Target, a nuclear transport factor 2 family protein from Fluviicola: MIESKLTLDIITETLKGEKYEEQITNQLEHLEEVEYEHTDTGLLIFIEYRKAAKEFWLTDAQLYEVFGESDHELSKVELINEELNIRAETSVHFKNGLIERVEIWNQQGDYPEDDLETWELRQIN

Starting antibody Fv, with heavy and light chains each numbered sequentially: VH: EVQLVQSGAEVKKPGASVKVSCKASGYTFTRHGIHWVRQAPGQGLEWIGGIRVRSGKTYYRRKFQGRVTMTADTSTSTVYMELSSLRSEDTAVYYCARRAPFSEYPGNAFAYWGQGTLVTVSS VL: DVQVTQSPSSLSASVGDRVTITCRSSQSIDDFIGGSSLSWYLHKPGKAPQLLIYDISNRASGVPDRFSGSGSGTDFTLTISSLQPEDFATYYCLQKFDLIYTFGQGTKVEIK

Folding the sequences together gives this model.
Amino acid sequence: MIESKLTLDIITETLKGEKYEEQITNQLEHLEEVEYEHTDTGLLIFIEYRKAAKEFWLTDAQLYEVFGESDHELSKVELINEELNIRAETSVHFKNGLIERVEIWNQQGDYPEDDLETWELRQIN
Amino acid sequence: EVQLVQSGAEVKKPGASVKVSCKASGYTFTRHGIHWVRQAPGQGLEWIGGIRVRSGKTYYRRKFQGRVTMTADTSTSTVYMELSSLRSEDTAVYYCARRAPFSEYPGNAFAYWGQGTLVTVSS
Amino acid sequence: DVQVTQSPSSLSASVGDRVTITCRSSQSIDDFIGGSSLSWYLHKPGKAPQLLIYDISNRASGVPDRFSGSGSGTDFTLTISSLQPEDFATYYCLQKFDLIYTFGQGTKVEIK
Repeated sequence: MIESKLTLDIITETLKGEKYEEQITNQLEHLEEVEYEHTDTGLLIFIEYRKAAKEFWLTDAQLYEVFGESDHELSKVELINEELNIRAETSVHFKNGLIERVEIWNQQGDYPEDDLETWELRQIN
Repeated sequence: EVQLVQSGAEVKKPGASVKVSCKASGYTFTRHGIHWVRQAPGQGLEWIGGIRVRSGKTYYRRKFQGRVTMTADTSTSTVYMELSSLRSEDTAVYYCARRAPFSEYPGNAFAYWGQGTLVTVSS
Repeated sequence: DVQVTQSPSSLSASVGDRVTITCRSSQSIDDFIGGSSLSWYLHKPGKAPQLLIYDISNRASGVPDRFSGSGSGTDFTLTISSLQPEDFATYYCLQKFDLIYTFGQGTKVEIK
């Protein structure tokens, strides 16, 4: 299970209004955050899955319906913490119909090494 | 540079417990898990389990379930593996290991290893 | 649990020989993250294991060109094109599946 509240909040906010929101949300209890990689201005959060998550994967038809021929990623949510000078783009990436990673890219400078204690998430129009 | 430094050799009697430490340095401790692998005399490498330091969540091979406990202390950047109800077949060299960074070495490979800790279980 | 079997269990060879070691798994790696969760290690007595090959076929930093890996699905090979004196060791493949890691039983490469 994904246990980071920040990771869960980014994913759940990103999925709001998506056609297969419920199906993708059902993946979450079968996903695990496994590694984090700091990129100076951002963070890569790598996710692995337990076998049970495959029950909720998006089929090839569903992936084509949502993404067409574009990359399988959703970039709908901005991460904000003004005290730490964070205004970051976020994206949720899929591989084989399952969430594979979350990416954070701060547009205003370096991303902190320490975990965030507070944040605001904002939909990007 | 990533380094994993383990505690020294241990001699134990059957039925006792052993706790081996693995001190990490050269990276952000909470962002990477630690795994434990052993080799008994005349045997191959055997994965015991791993711990995700950030969450404290553990994953053990079924044969060790109920006898092994892995913990992490973020204040000292140290992971511990405790094996209880020791038997003579638990005599082995125990290694801690860390995965390579996913962006550099995809495929879940163990690139960083401790020096090993000999645990001897004898009557 | 996934079972991983290496072949042969041991072999004798001379410096300069070509050596091929196989690894077979009871579970396809195509059913897990990217299909690329198989790695190869060299292990000598008294030393920690050393990563040779990651992601089926990629050499780790500092590993000589004589080492190569290949395979897919359930069947994988490690090839040493021309054995050197430092290559006499025990070799292991490692597969990750469903958050569990499984080593092959090992292949000991000895001097003939």

All structures and binding effects here are model predictions, so experiments might show something different.

Do light I33Y in CDR-L1 and light L99D in CDR-L3 leave the target bound more firmly than the starting design does?

Result: No, less firmly in the prediction, so the start remains the incumbent, the best design so far. Light I33 grazes target Y49, and light L99 rests against target E32 and R50. Neither replacement can be placed reliably, so repulsion between the new aspartate and target E32 is only a possible cause.

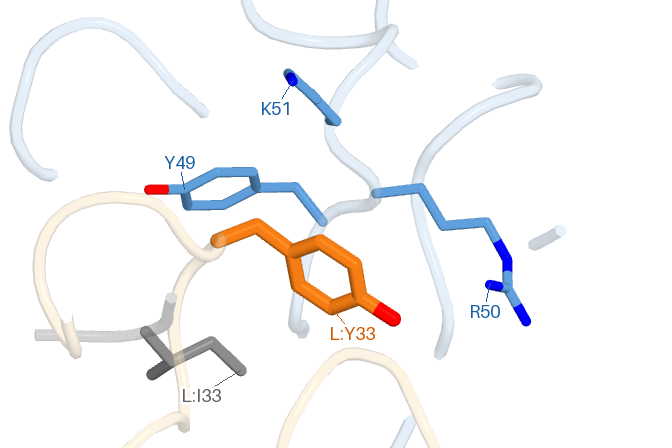
Light I33Y near target Y49, R50 and K51, with the old binder overlaid on the new pose (old side chain gray, new orange, target blue). These views use one predicted model apiece and draw its polar contacts as dashes; the text counts only contacts that most of the models share.

Is binding diminished by heavy R31N and H32Y, both in CDR-H1?

Result: No, predicted binding is greatly enhanced, and both mutations carry forward. Heavy N31 keeps the backbone pairing with target Y36, gives up target E113, and adds hydrogen bonds to target H38 and the Y36 backbone. Heavy Y32 lies against target E35, to which histidine made a hydrogen bond. A short amide beside an aromatic ring may fit this strand better, though their contributions cannot be separated.

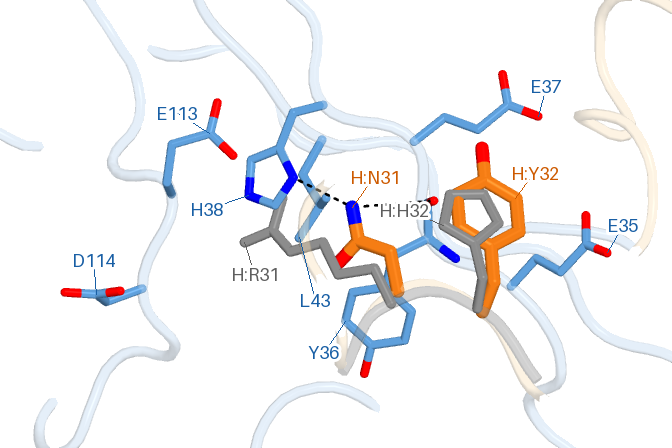
Heavy R31N and H32Y beside target E35, Y36, H38 and E113.

Are heavy P101N in CDR-H3 and light D98Y in CDR-L3 tolerated without loss of affinity?

Result: No, much of the computed affinity is lost, and the incumbent stays. Heavy P101 only brushes target E35 and E37, while light D98 hydrogen-bonds to the backbone of target K51. The variant's pose is too uncertain to explain the loss.

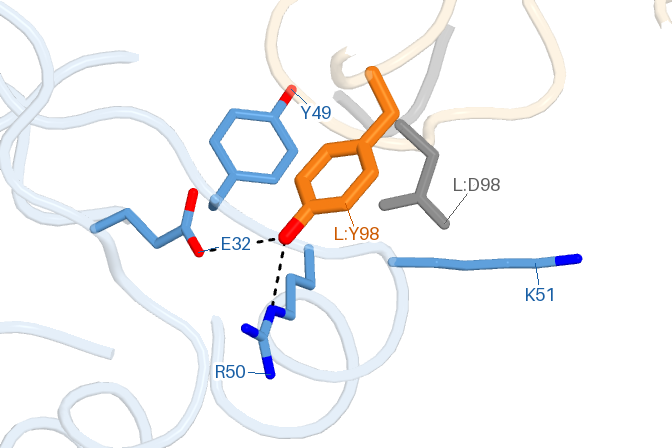
Light D98Y with target Y49, R50 and K51.

Would a variant with heavy R54W in CDR-H2 and light D31Q in CDR-L1 bind better or worse than the incumbent?

Result: Far worse, by prediction, so neither is kept. Tryptophan extends heavy 54's contact from target Y36 to the whole E33–Y36 stretch. However, light Q31 loses the backbone hydrogen bond to target K54, and heavy T28 loses its bond to target E113. Broader packing apparently cannot make up for these polar contacts.

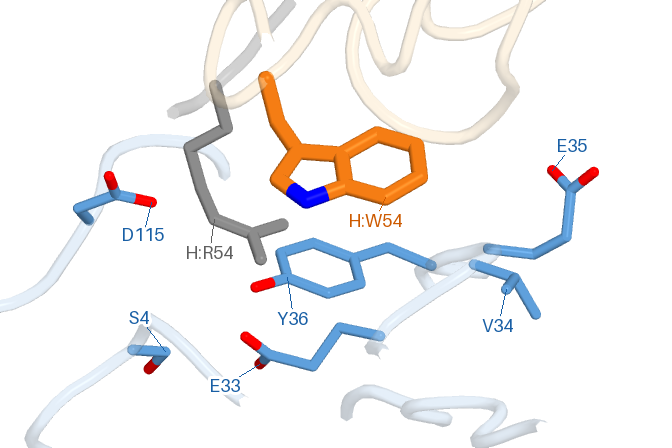
Heavy R54W with target E33 through Y36 and D115.

Is light G35Y in CDR-L1, together with light L99S, a favorable change?

Result: It is predicted to be neutral, and the incumbent stands. Light 35 goes from skimming target Y49 to lying against target I47, E48 and E100. Light S99 surrenders most of leucine's packing, and heavy R52 loses its bond to the target E33 backbone. Gains and losses may cancel.

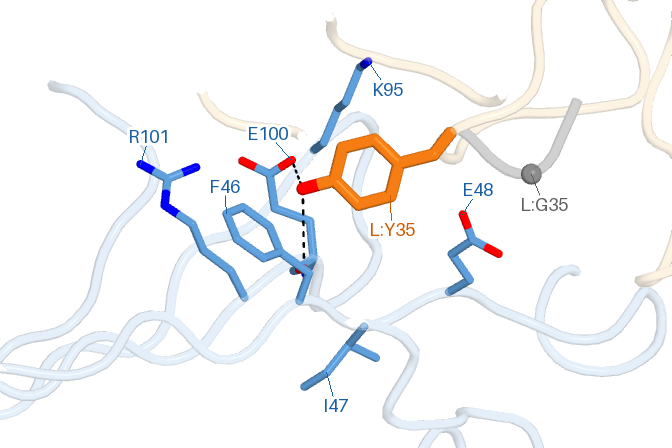
Light G35Y near target I47, E48 and E100, with the old binder overlaid on the new pose.

Is the target held more firmly with heavy N31V and, in CDR-H2, heavy R52E?

Result: No, far less firmly in the model, and both are dropped. Valine cannot make asparagine's side-chain hydrogen bonds, and glutamate puts a negative charge where heavy R52 forms a salt bridge with target E32. Either could hurt, but this trial yields no dependable pose.

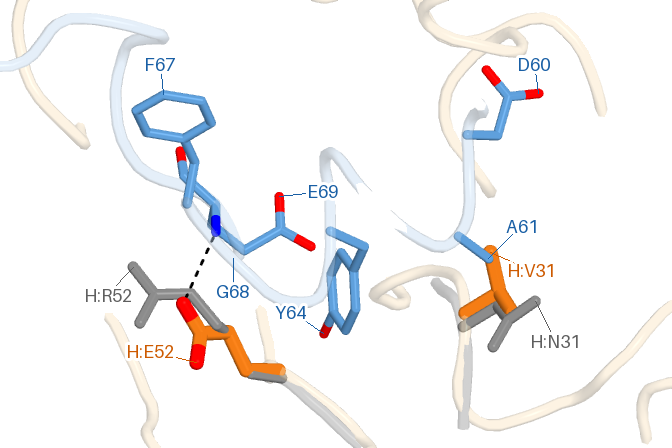
Heavy R52E and N31V with target D60, Y64, F67 and E69, the old binder overlaid on the new pose.

Does pairing heavy N31Q with heavy K57N in CDR-H2 diminish binding?

Result: Yes, modelled binding is sharply diminished, so the incumbent remains. Heavy Q31 keeps the backbone pairing with target Y36 and the bond to target H38, but loses the additional bond to the Y36 backbone. Heavy N57 forfeits the salt bridge to target E32. The longer amide, the missing charge or both may be responsible.

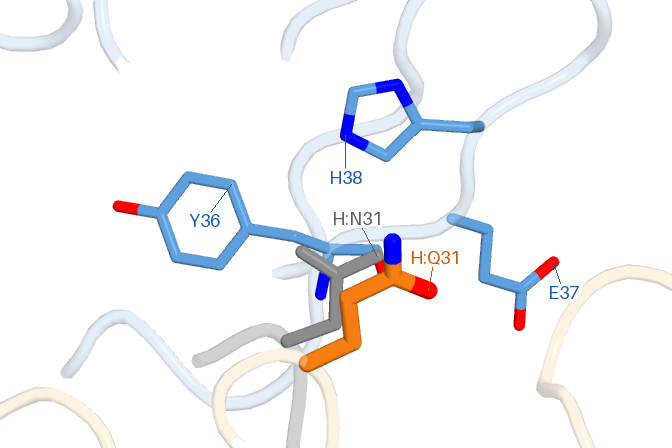
Heavy N31Q beside target Y36, E37 and H38.

Can the binder take heavy F102R in CDR-H3 and light I33P without losing affinity?

Result: Yes, predicted affinity even improves, and this becomes the incumbent. Heavy R102 retains the packing against target F46 and the backbone bond to target E37, while adding salt bridges to target E48 and E100. Light 33 trades a backbone bond to target Y49 for contact with target W57 and N96. A long, positive side chain plausibly suits this patch of aromatic and acidic residues, and the pair gains despite a few contacts lost elsewhere.

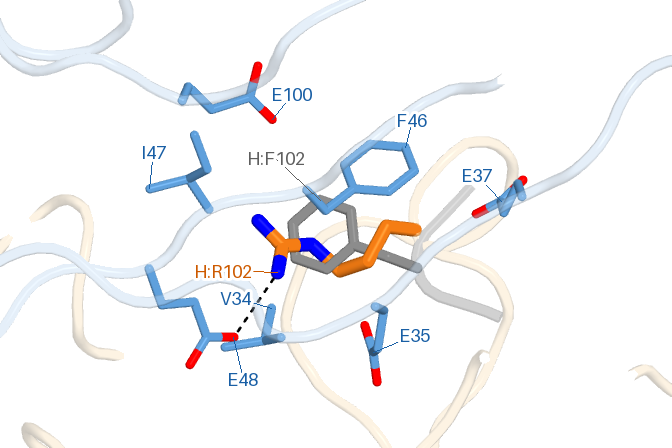
Heavy F102R among target E37, F46, E48 and E100.

With heavy R54L and K57L, is binding better or worse than the incumbent's?

Result: Worse; expected binding drops, and the pair is set aside. Heavy L54 still touches target Y36, but the salt bridges from heavy 54 to target D115 and heavy 57 to target E32 disappear. Heavy N31 also loses hydrogen bonds to target Y36 and H38. Hydrophobic residues seem a poor match for this acidic surface.

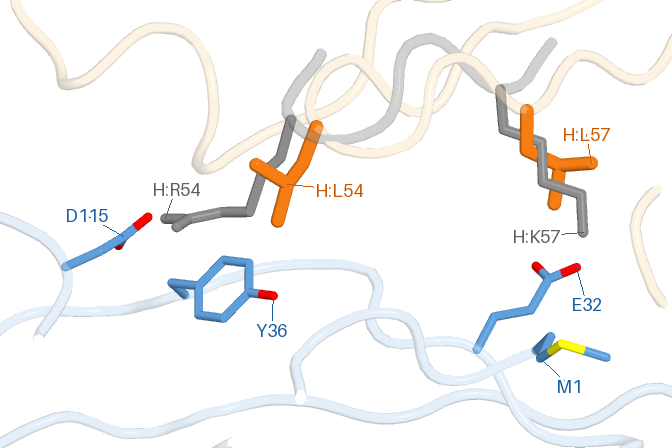
Heavy R54L and K57L with target E32, Y36 and D115.

Would you call heavy R52Y with light L99V favorable for binding?

Result: Neither favorable nor harmful as computed, so nothing changes. Heavy Y52 stays against target V34 without arginine's salt bridges to target E32 and E48, and light V99 meets target R50 as leucine does. Those bridges may be dispensable, unless valine masks their loss.

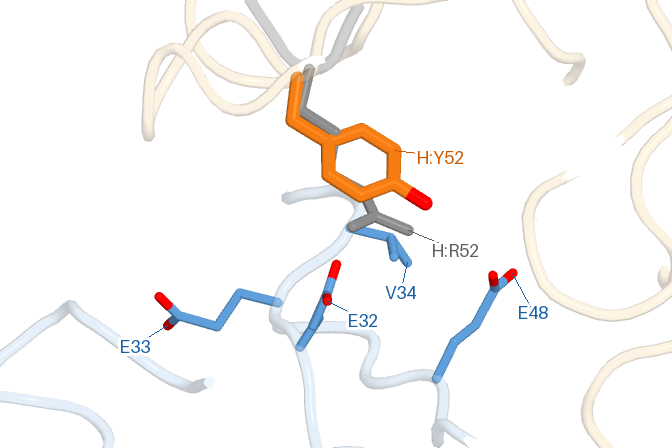
Heavy R52Y near target E32, V34 and E48.

Do heavy R99N and S103G, both in CDR-H3, give a firmer hold on the target?

Result: No, the predicted hold is less firm, and neither is kept. Heavy 99 trades salt bridges with target E35 and E48 for a hydrogen bond to E35. Heavy G103 keeps the backbone bond to target E37 but lacks serine's side-chain bond. New contacts from heavy R102 and N108 apparently fail to compensate.

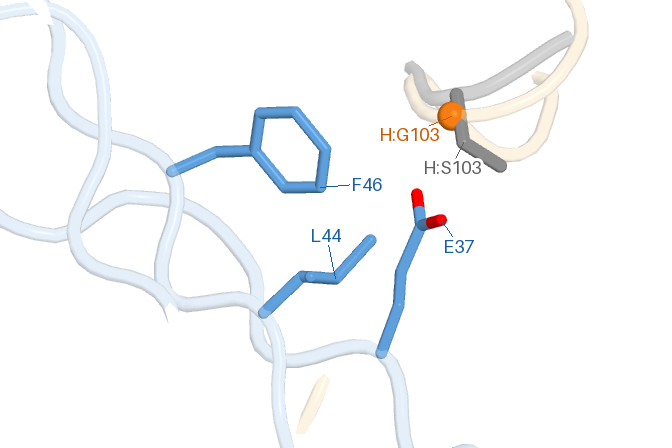
Heavy S103G with target E37, L44 and F46.

Is binding diminished by heavy P101H and light L99Q?

Result: No, modelled binding is about the same, and the incumbent stays. Heavy H101, like proline, scarcely reaches target E37. Light Q99 exchanges packing against target R50 for a hydrogen bond to target E48. Nearby, heavy R102 swaps target E100 for E35, part of a reshuffling that seems to balance out.

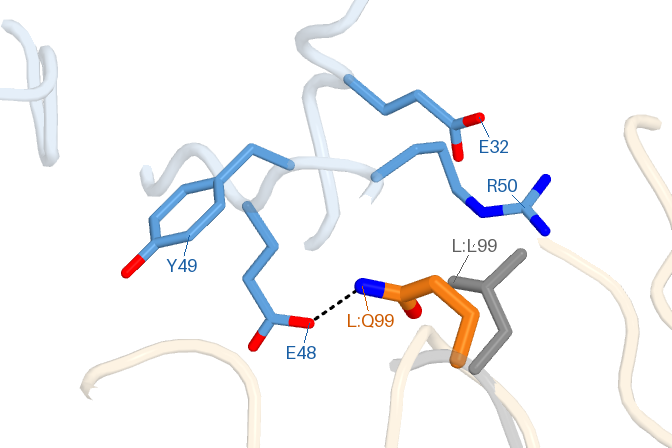
Light L99Q beside target E32, E48 and R50.

Are heavy R102K and light L99V tolerated without loss of affinity?

Result: Yes, computed affinity even improves, and both carry forward. Heavy K102 keeps the contacts with target E37, F46 and E48, loses the bridge to target E100, and adds packing and a backbone bond at target E35. Light V99 still rests on target R50. The contacts suggest a closer fit for lysine, but no variant isolates it.

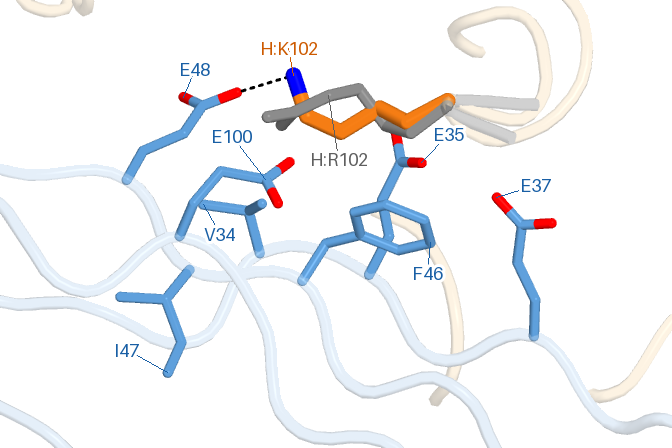
Heavy R102K among target E35, E37, F46 and E48.

Does the variant with heavy K102Y and light G35Y bind better or worse?

Result: Neither; predicted binding is about the same, and the incumbent stands. Heavy Y102 keeps the backbone bonds, packs more widely and replaces the salt bridge to target E48 with a hydrogen bond. Light Y35 settles against target Y49, R50 and K51 while light F32 loses Y49 and R50, so one ring may simply substitute for another.

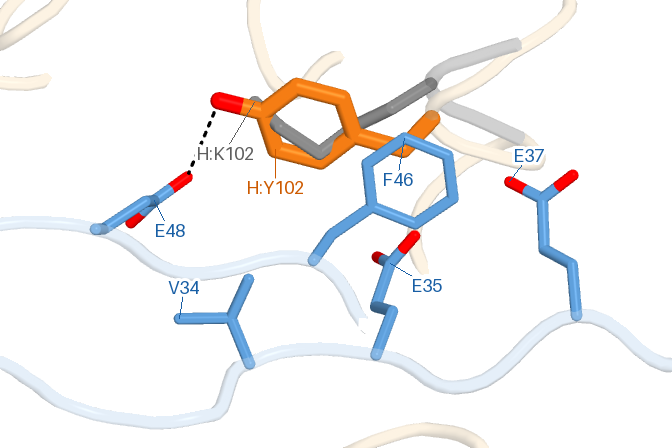
Heavy K102Y with target V34, E35, F46 and E48.

The best design overall carries heavy R31N, H32Y and F102K with light I33P and L99V, and is predicted to bind far better than the start: VH: EVQLVQSGAEVKKPGASVKVSCKASGYTFTNYGIHWVRQAPGQGLEWIGGIRVRSGKTYYRRKFQGRVTMTADTSTSTVYMELSSLRSEDTAVYYCARRAPKSEYPGNAFAYWGQGTLVTVSS VL: DVQVTQSPSSLSASVGDRVTITCRSSQSIDDFPGGSSLSWYLHKPGKAPQLLIYDISNRASGVPDRFSGSGSGTDFTLTISSLQPEDFATYYCLQKFDVIYTFGQGTKVEIK

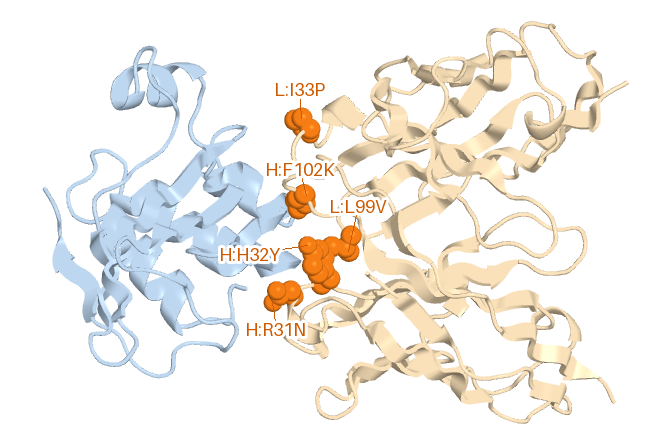
The final complex, target pale blue and binder pale orange, with side chains that differ from the start as orange spheres.

The predictions favor a binder that meets the target's acidic strands with positive charge and hydrogen bonds. Heavy R99, heavy K102 and light K96 converge on target E48, heavy R54 reaches target D115, and heavy S103 bonds to target E37. Heavy 102 seems to want a side chain that both packs against target F46 and offers E48 a polar partner. Along target E35 to H38, the favored pair is a short amide at heavy 31 and tyrosine at heavy 32. Light D31, F32 and D98 supply acidic and aromatic partners for the more basic stretch from target Y49 to K54.

Because mutations come in pairs, the cautions are inferences. The predictions argue against acids at heavy 52 or light 99, although both accept uncharged replacements. They also argue against replacing heavy N31, light D31 or light D98, and against removing positive charge at heavy 54, 57 or 99. Extra aromatic packing brings no predicted gain where it comes at the cost of existing contacts.